Researcher: The target is an RNA-binding S4 domain-containing protein from Bacillota, or possibly one domain of it, and the binder is a 66-residue minibinder.

Target sequence: MERKLSLTWNIYNGEIDRAERYCHNCGKQVEFVDSLKRRQNANGKNIFHFAIFKCPKGHTWNKRIDIFKAIAGLKNDGVKLELGEMRYDELSIANLIEEGIYEVEIYINILEQKVRVDKFLSSRIQDITRAEITKLINEGFIKINGNKVKTKTALKEKDIIMLDIR

Starting binder: MSEELKEALRLVREGRVFELFPPGYRDEQGRPWAVISYYYIEDGKSKIKHILAPAEEAEKFLRLVQ

Predicted starting complex, target first:
């Protein structure tokens, strides 16, 4: 028929790294949790890659998780932590409609955490509410492997999600 | 666009998460450079790939990802 968009998406381990560590602001050992935010700081030829961990009260610890080299000939403008812009798998219903795309097929290639179809789609479709996702699922406009599903249906590795957004 | 960026583009279109960083590097002509970092699985472990590119090429990469 018309335009069909086929995507391959991965769902990486959603278990967030944790570390027990003394927090000077809390005055005790607390559990710092990976916020999933990242920063890089360039210092000479080295680039330091940090994961931003947070204590229960929101105090931060920048854990260095990688170091790599800049290429030869680059000159550092300054020493400053730089917040990265995250780009990940997302859909915009408005953009799809504007491009004449009314059918989306999503293949789940890697599945490293348990996730319900409704929560997954609401996290990856930026201009639709959880209630709208629920309606689409219940009315059969969202199917998995050709079958009508429930909102709480868990995704499995190698699932094919079909989204009809007529 | 470099071969590394072309490979990253293919992987990101397949659904890999990436991050763009402007760490403040400039080349001898004063052109700004950026880092594109993405995550992948190798032998059951999560790994990070970092690609340095001129800011112009990073912007082209961003336009092609949508």
């Amino acid at each position: 028929m018309e335009r069909k968009l086929s995507l391959t998406w991965n769902i990486y381990n959603g278990e967030i790294d944790r570390a027990e560590r003394y927090c000077h602001n809390c005055g005790k050992q607390v559990e710092f949790v990976d916020s999933l935010k990242r920063r890089q700081n360039a210092n000479g030829k080295n680039i330091f890659h940090f994961a931003i961990f947070k204590c229960p009260k929101g105090h931060t610890w920048n854990k260095r998780i990688d170091i790599f080299k800049a290429i030869a000939g680059l000159k550092n403008d300054g020493v400053k932590l730089e917040l990265g812009e995250m780009r990940y798998d997302e859909l915009s219903i408005a953009n799809l409609i504007e491009e004449g795309i009314y059918e989306v097929e999503i293949y789940i290639n890697i599945l490293e955490q348990k996730v319900r179809v409704d929560k997954f789609l609401s996290s990856r479709i930026q201009d639709i509410t959880r209630a709208e996702i629920t309606k689409l699922i219940n009315e059969g406009f969202i199917k998995i492997n050709g079958n009508k599903v429930k909102t709480k249906t868990a995704l499995k590795e190698k699932d094919i999600i079909m989204l009809d957004i007529r | 666009m470099s071969e590394e960026l072309k490979e990253a583009l293919r992987l990101v279109r397949e659904g890999r998460v990436f991050e763009l960083f402007p760490p403040g590097y400039r080349d001898e002509q004063g052109r700004p450079w950026a880092v594109i970092s993405y995550y992948y699985i190798e032998d059951g472990k999560s790994k990070i790939k970092h690609i340095l590119a001129p800011a112009e090429e990073a912007e082209k990469f961003l336009r092609l990802v949508q």

Where does the binder sit?

Modeller: Its first strand makes backbone hydrogen bonds with the target's K75, D77, E85 and R87, while its sheet covers the target's R38, Q40, H49 and F68. All structures and outcomes here are computational predictions, with no experimental measurement behind them. Each round modifies the best design so far, called the template.

Researcher: Which direction does binding move with S37R?

Modeller: Sharply downward, in the prediction. The binder's S37, on its second strand, hydrogen-bonds to target Q40. With arginine, no reliable binding arrangement emerges. A long, charged side chain probably cannot fit where serine does.

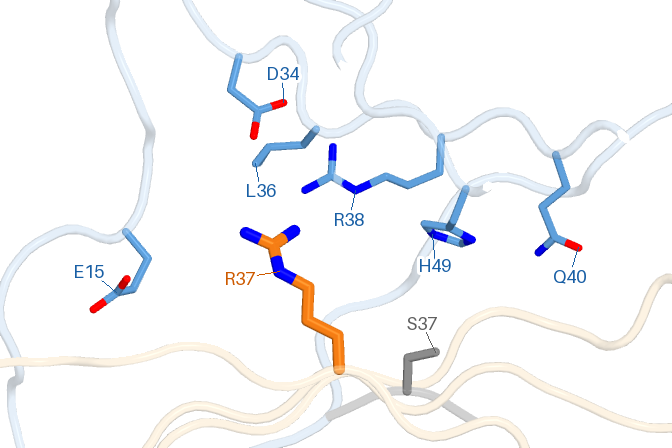
S37R near target R38, Q40 and H49, with the old side chain gray, the new one orange and target residues blue. Only one of the repeated predictions is pictured each time, with dashes for its possible hydrogen bonds; the text follows the consensus of the predictions, so the two can differ.

Researcher: Does E19Q/G24M/Y25Q show enhanced affinity over the template?

Modeller: Yes, predicted affinity is greatly enhanced, and this becomes the template. All three substitutions lie on the first strand, and the binder shifts position. E19 rested against target R38 and M86; Q19 hydrogen-bonds to target E85 and the R38 backbone. M24 keeps glycine's backbone bond to target D77 and adds side-chain contact with D77, V79 and L81. Q25 trades tyrosine's broad contact, including target A42, I47 and A70, for a hydrogen bond to target N76. This round alone cannot divide the credit.

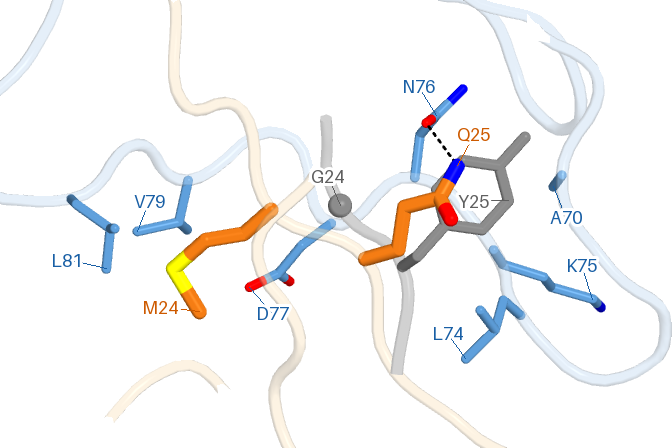
G24M and Y25Q near target L74, N76, D77 and L81, with the old binder laid onto the new pose.

Researcher: Would P23S bind weaker than the template, or stronger?

Modeller: Stronger, the prediction says, so it is carried forward. The binder's P23, in the first strand, lay against target Q40 and I47, which serine only grazes. The contacts don't explain the gain, though removing proline's rigid ring may let the strand settle better.

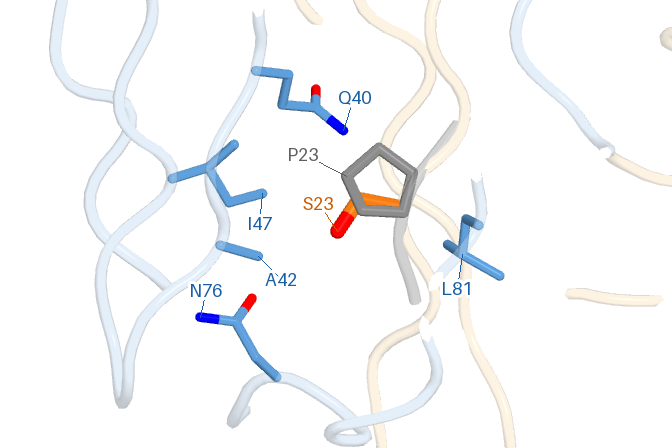
P23S beside target Q40, A42, I47, N76 and L81.

Researcher: Which way does Q66F move binding?

Modeller: Far downward, as modelled. The binder's terminal glutamine only brushes target M86, while phenylalanine lies against L83 and M86. But binder L62 loses its own contact with M86, so the ring may be disrupting an existing fit.

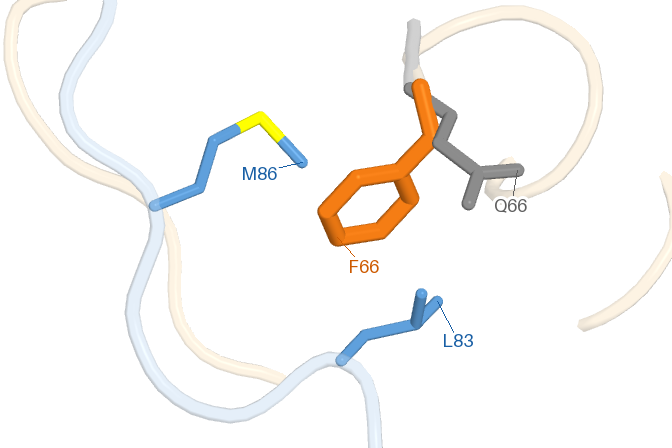
Q66F beside target L83 and M86.

Researcher: Is affinity enhanced with R13Q/L20E/Y39R?

Modeller: No, predicted affinity is greatly diminished, and the binder finds no dependable placement. In the template, helical R13 hardly reaches target T8, L20 pairs its backbone with target M86, and second-strand Y39 contacts target R38, H49 and I65, hydrogen-bonding to H49. Either new charge could be disruptive, but no substitution is isolated.

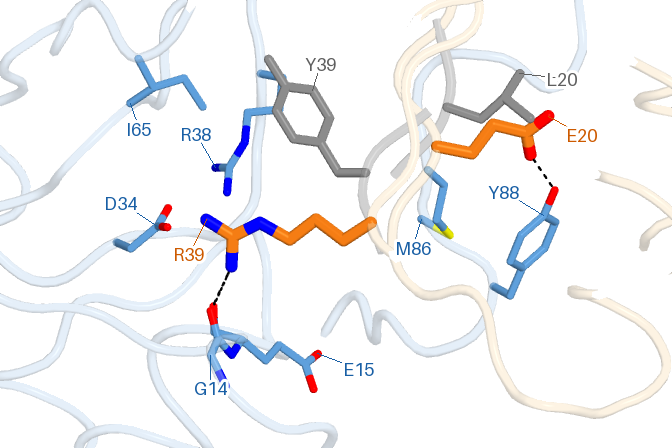
Y39R and L20E with target E15, R38, I65, M86 and Y88.

Researcher: Would V17E bind weaker or stronger?

Modeller: Much weaker, most likely. The binder's V17, in the loop before the first strand, sits against target Y88. Glutamate loses that contact, as does binder V12. A carboxylate seems a poor replacement for a nonpolar group beside this ring.

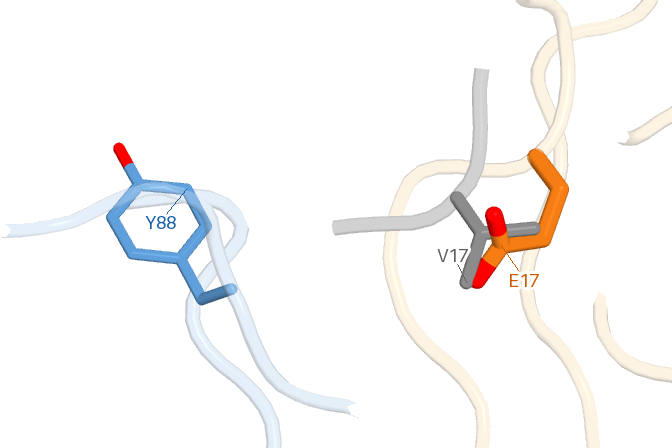
V17E beside target Y88.

Researcher: Where does binding go with M24G?

Modeller: Steeply downward in the prediction, with no trustworthy placement. Restoring glycine removes the side chain that meets target D77 and L81, and probably loosens the strand. This template appears to depend on methionine, although the starting design docked without it.

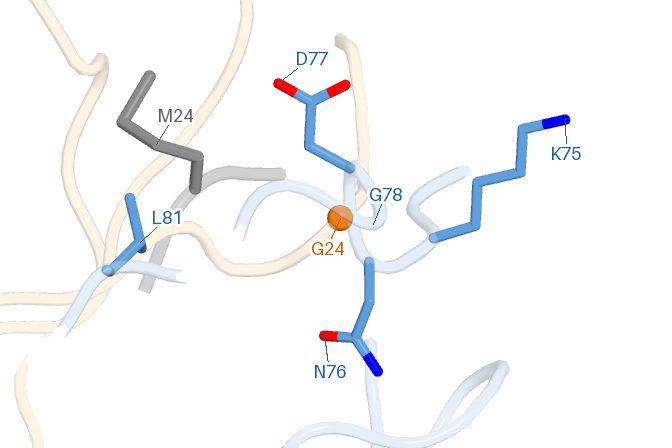
M24G near target N76, D77 and L81, with the variant laid onto the earlier design's pose.

Researcher: Does F18W enhance affinity?

Modeller: No, it is predicted to be comparable, so the template stays. The binder's first-strand F18 contacts target L36, R38 and D89 and pairs its backbone with Y88. Tryptophan keeps the Y88 and D89 interactions and hydrogen-bonds to the target's L36 backbone, apparently an even trade.

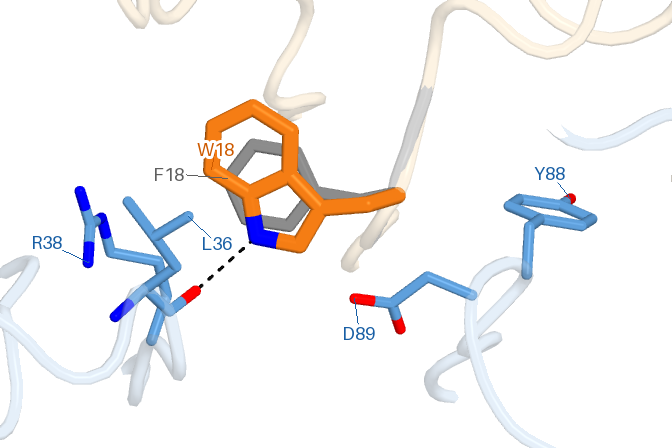
F18W among target L36, R38, Y88 and D89.

Researcher: Would L20K be weaker or stronger?

Modeller: Much weaker, by prediction. Lysine touches target M86 but loses leucine's backbone bond to it, and binder F18 loses its bond to target Y88. Charge here may upset the strand pairing, which would also fit the earlier variant containing L20E.

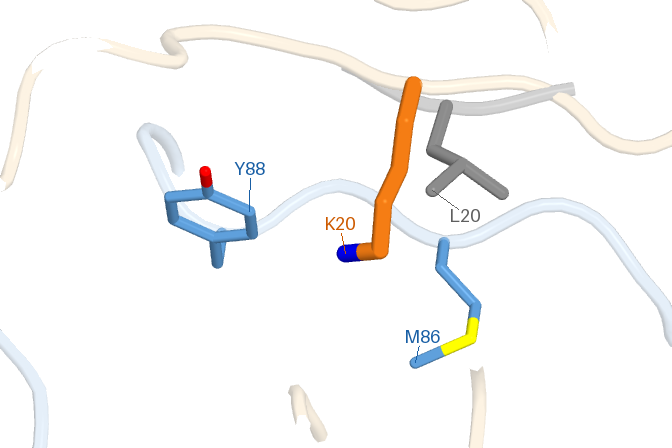
L20K beside target M86 and Y88.

Researcher: Which direction does binding move with V12A/R16N/L62H?

Modeller: Downward, as computed. In the first helix, alanine gives up valine's contact with target Y88. Loop residue N16 hydrogen-bonds to target N10 and Y12, which arginine only skimmed. In the second helix, H62 keeps leucine's contact with target M86 and adds L83. Lost nonpolar surface may outweigh the new bonds, but the effects cannot be separated.

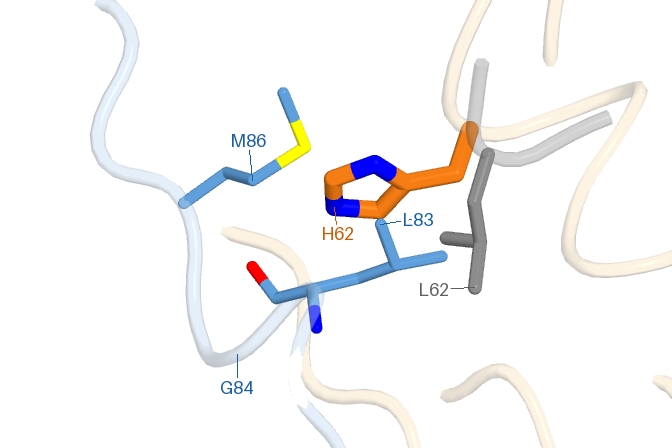
L62H near target L83, G84 and M86.

Researcher: Does Q19E show enhanced affinity?

Modeller: No, it is predicted to be greatly diminished. Glutamate still contacts target R38 and R87 and gains a bond to the Y88 backbone, but glutamine's hydrogen bond to target E85 disappears. An amide can donate to that carboxylate, whereas a second carboxylate would repel it, which probably matters more than the nearby arginines.

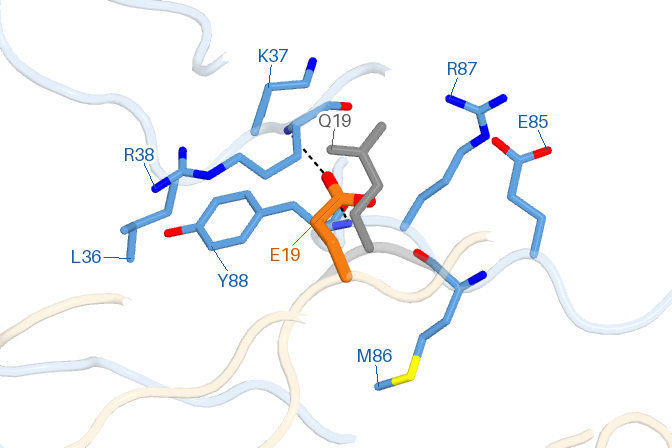
Q19E among target R38, E85, R87 and Y88.

Researcher: Would V35M bind weaker or stronger?

Modeller: Weaker, most likely. Both side chains reach target I47 and F68 from the second strand, so the contacts offer no explanation. Valine's branched shape may simply suit a strand better.

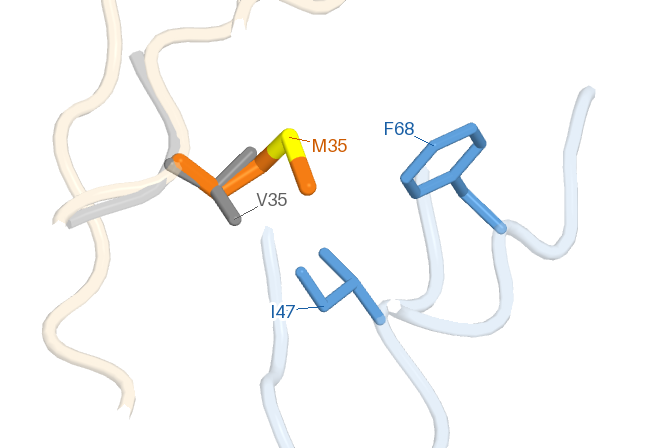
V35M against target I47 and F68.

Researcher: Which way does F18M move binding?

Modeller: Nowhere; the prediction stays about flat, and the template stands. Methionine exchanges phenylalanine's contacts, including the backbone bond to target Y88, for contact with target Y12. An aromatic ring seems unnecessary here.

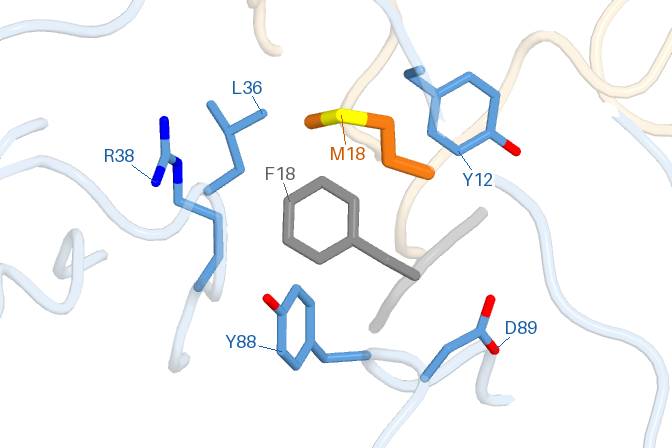
F18M with target Y12, L36, R38, Y88 and D89.

Researcher: Is affinity enhanced by Q25Y?

Modeller: No, modelled affinity falls a long way. The restored tyrosine spreads across target N41, A42, I47 and L74 through N76, but loses glutamine's hydrogen bond to N76. Binder F18 also leaves target L36 and R38. The bulky ring may pull the strand out of its preferred position.

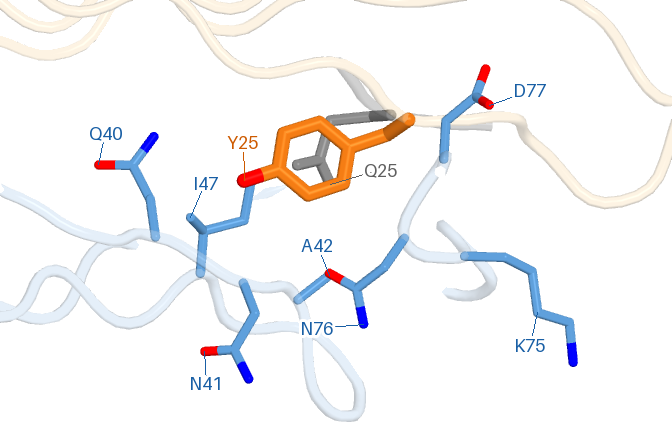
Q25Y near target N41, A42, I47 and N76, with the old binder laid onto the new pose.

Researcher: Would F18L/S23G/I41L be weaker or stronger?

Modeller: Much weaker, the prediction suggests. L18 keeps target Y88 and D89 but loses L36 and R38. G23 retains only serine's faint touch on target L81, and second-strand L41 meets target Y12 as isoleucine did. Since position 18 tolerates other changes, glycine's flexibility is a plausible suspect, though it isn't isolated.

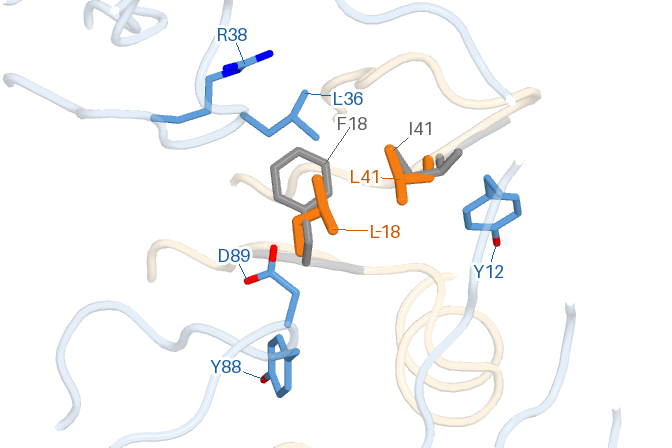
F18L and I41L with target Y12, L36, R38, Y88 and D89.

Researcher: Which direction does binding take with E14K?

Modeller: Downward, in the model. The binder's E14, at the end of the first helix, has backbone hydrogen bonds with target N10 and N109. Lysine loses them, and a new salt bridge from binder R16 to target E112 evidently doesn't compensate.

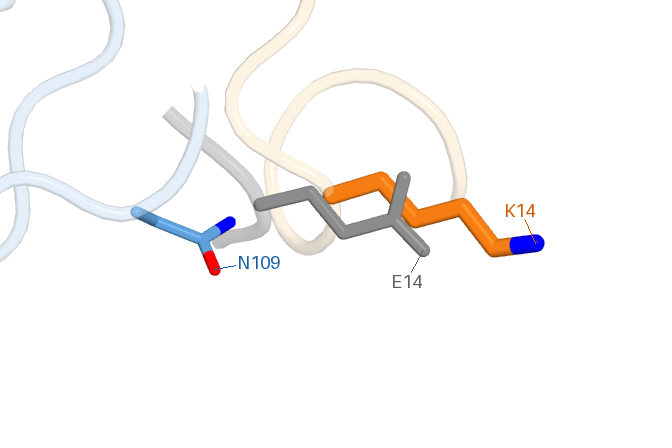
E14K beside target N109.

Researcher: Does L62E enhance affinity?

Modeller: No, predicted affinity is diminished. Glutamate leaves target M86 for L83, and binder V12 and V17 lose target Y88. This nonpolar patch seems to prefer leucine to a polar residue, consistent with the variant containing L62H.

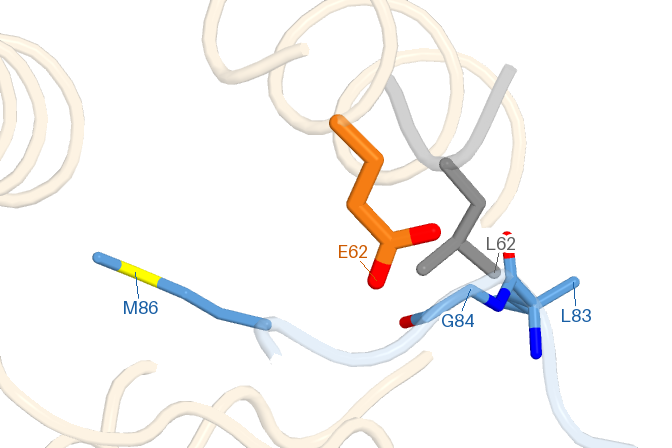
L62E near target L83, G84 and M86.

Researcher: Would F21L/D27N/E28L bind weaker or stronger?

Modeller: Far weaker, most likely, and the binder shifts. First-strand F21 spans target R38, R39, Q40 and E85, whereas leucine reaches only L36. D27's faint contact with target G73 and L74 goes, as does loop residue E28's backbone bond to G73. Losing the ring may matter most, but all three change together.

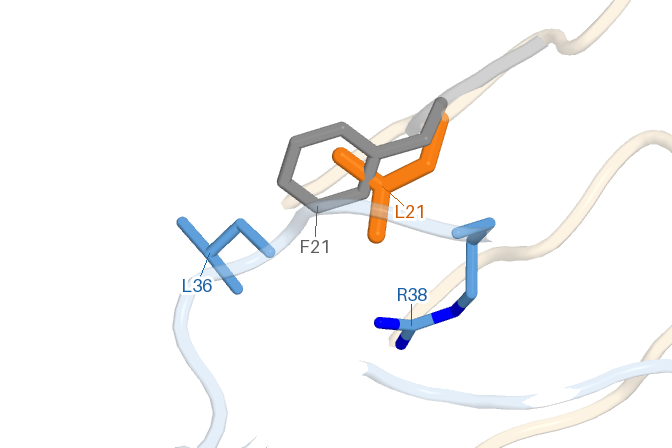
F21L near target L36 and R38, with the old binder laid onto the new pose.

Researcher: Which way does binding move with E14R?

Modeller: Downward, as computed. Arginine only grazes target N109 and I110, losing glutamate's backbone bonds to N10 and N109. As with lysine, positive charge may unsettle this helix end.

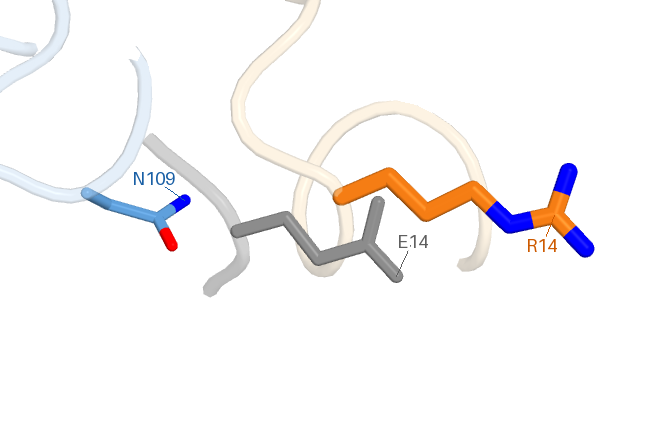
E14R beside target N109.

Researcher: Which design is best overall?

Modeller: The one carrying E19Q/P23S/G24M/Y25Q, which has a confidently modelled interface and is predicted to bind far better than the start.

Final binder: MSEELKEALRLVREGRVFQLFPSMQRDEQGRPWAVISYYYIEDGKSKIKHILAPAEEAEKFLRLVQ

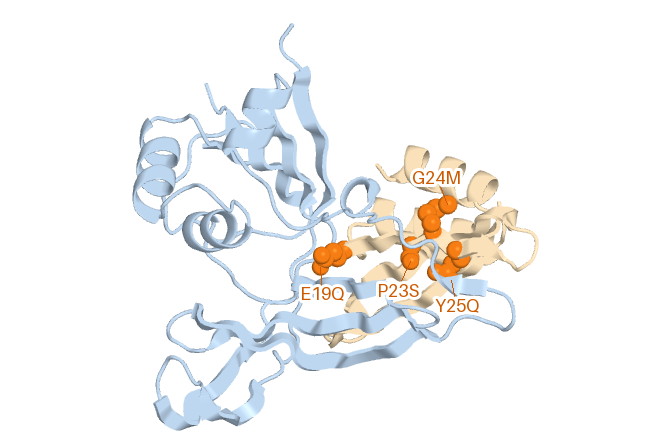
The final complex, with the target pale blue, the binder pale orange and side chains that differ from the start as orange spheres.

Researcher: What does this target want from a binder?

Modeller: The predictions favor a first strand whose backbone pairs with target K75, D77, M86 and Y88. Along it, they favor glutamine at binder position 19 for target E85, methionine at 24 for target L81, and glutamine at 25 for target N76. Reverting any of these is predicted to cost heavily. Serine is preferred to proline at 23, while 18 accepts phenylalanine, tryptophan or methionine.

They also favor nonpolar binder residues: V17 against target Y88, L62 against target M86, compact V35 against target I47 and F68, and leucine at 20. Binder F21 and Y39 look worth keeping, though they were changed only in combinations.

The predictions disfavor positive charge at binder position 14, acids at 17, 19 and 62, charge at 20, arginine at 37, and aromatic bulk at 25 and 66, even where it adds contact.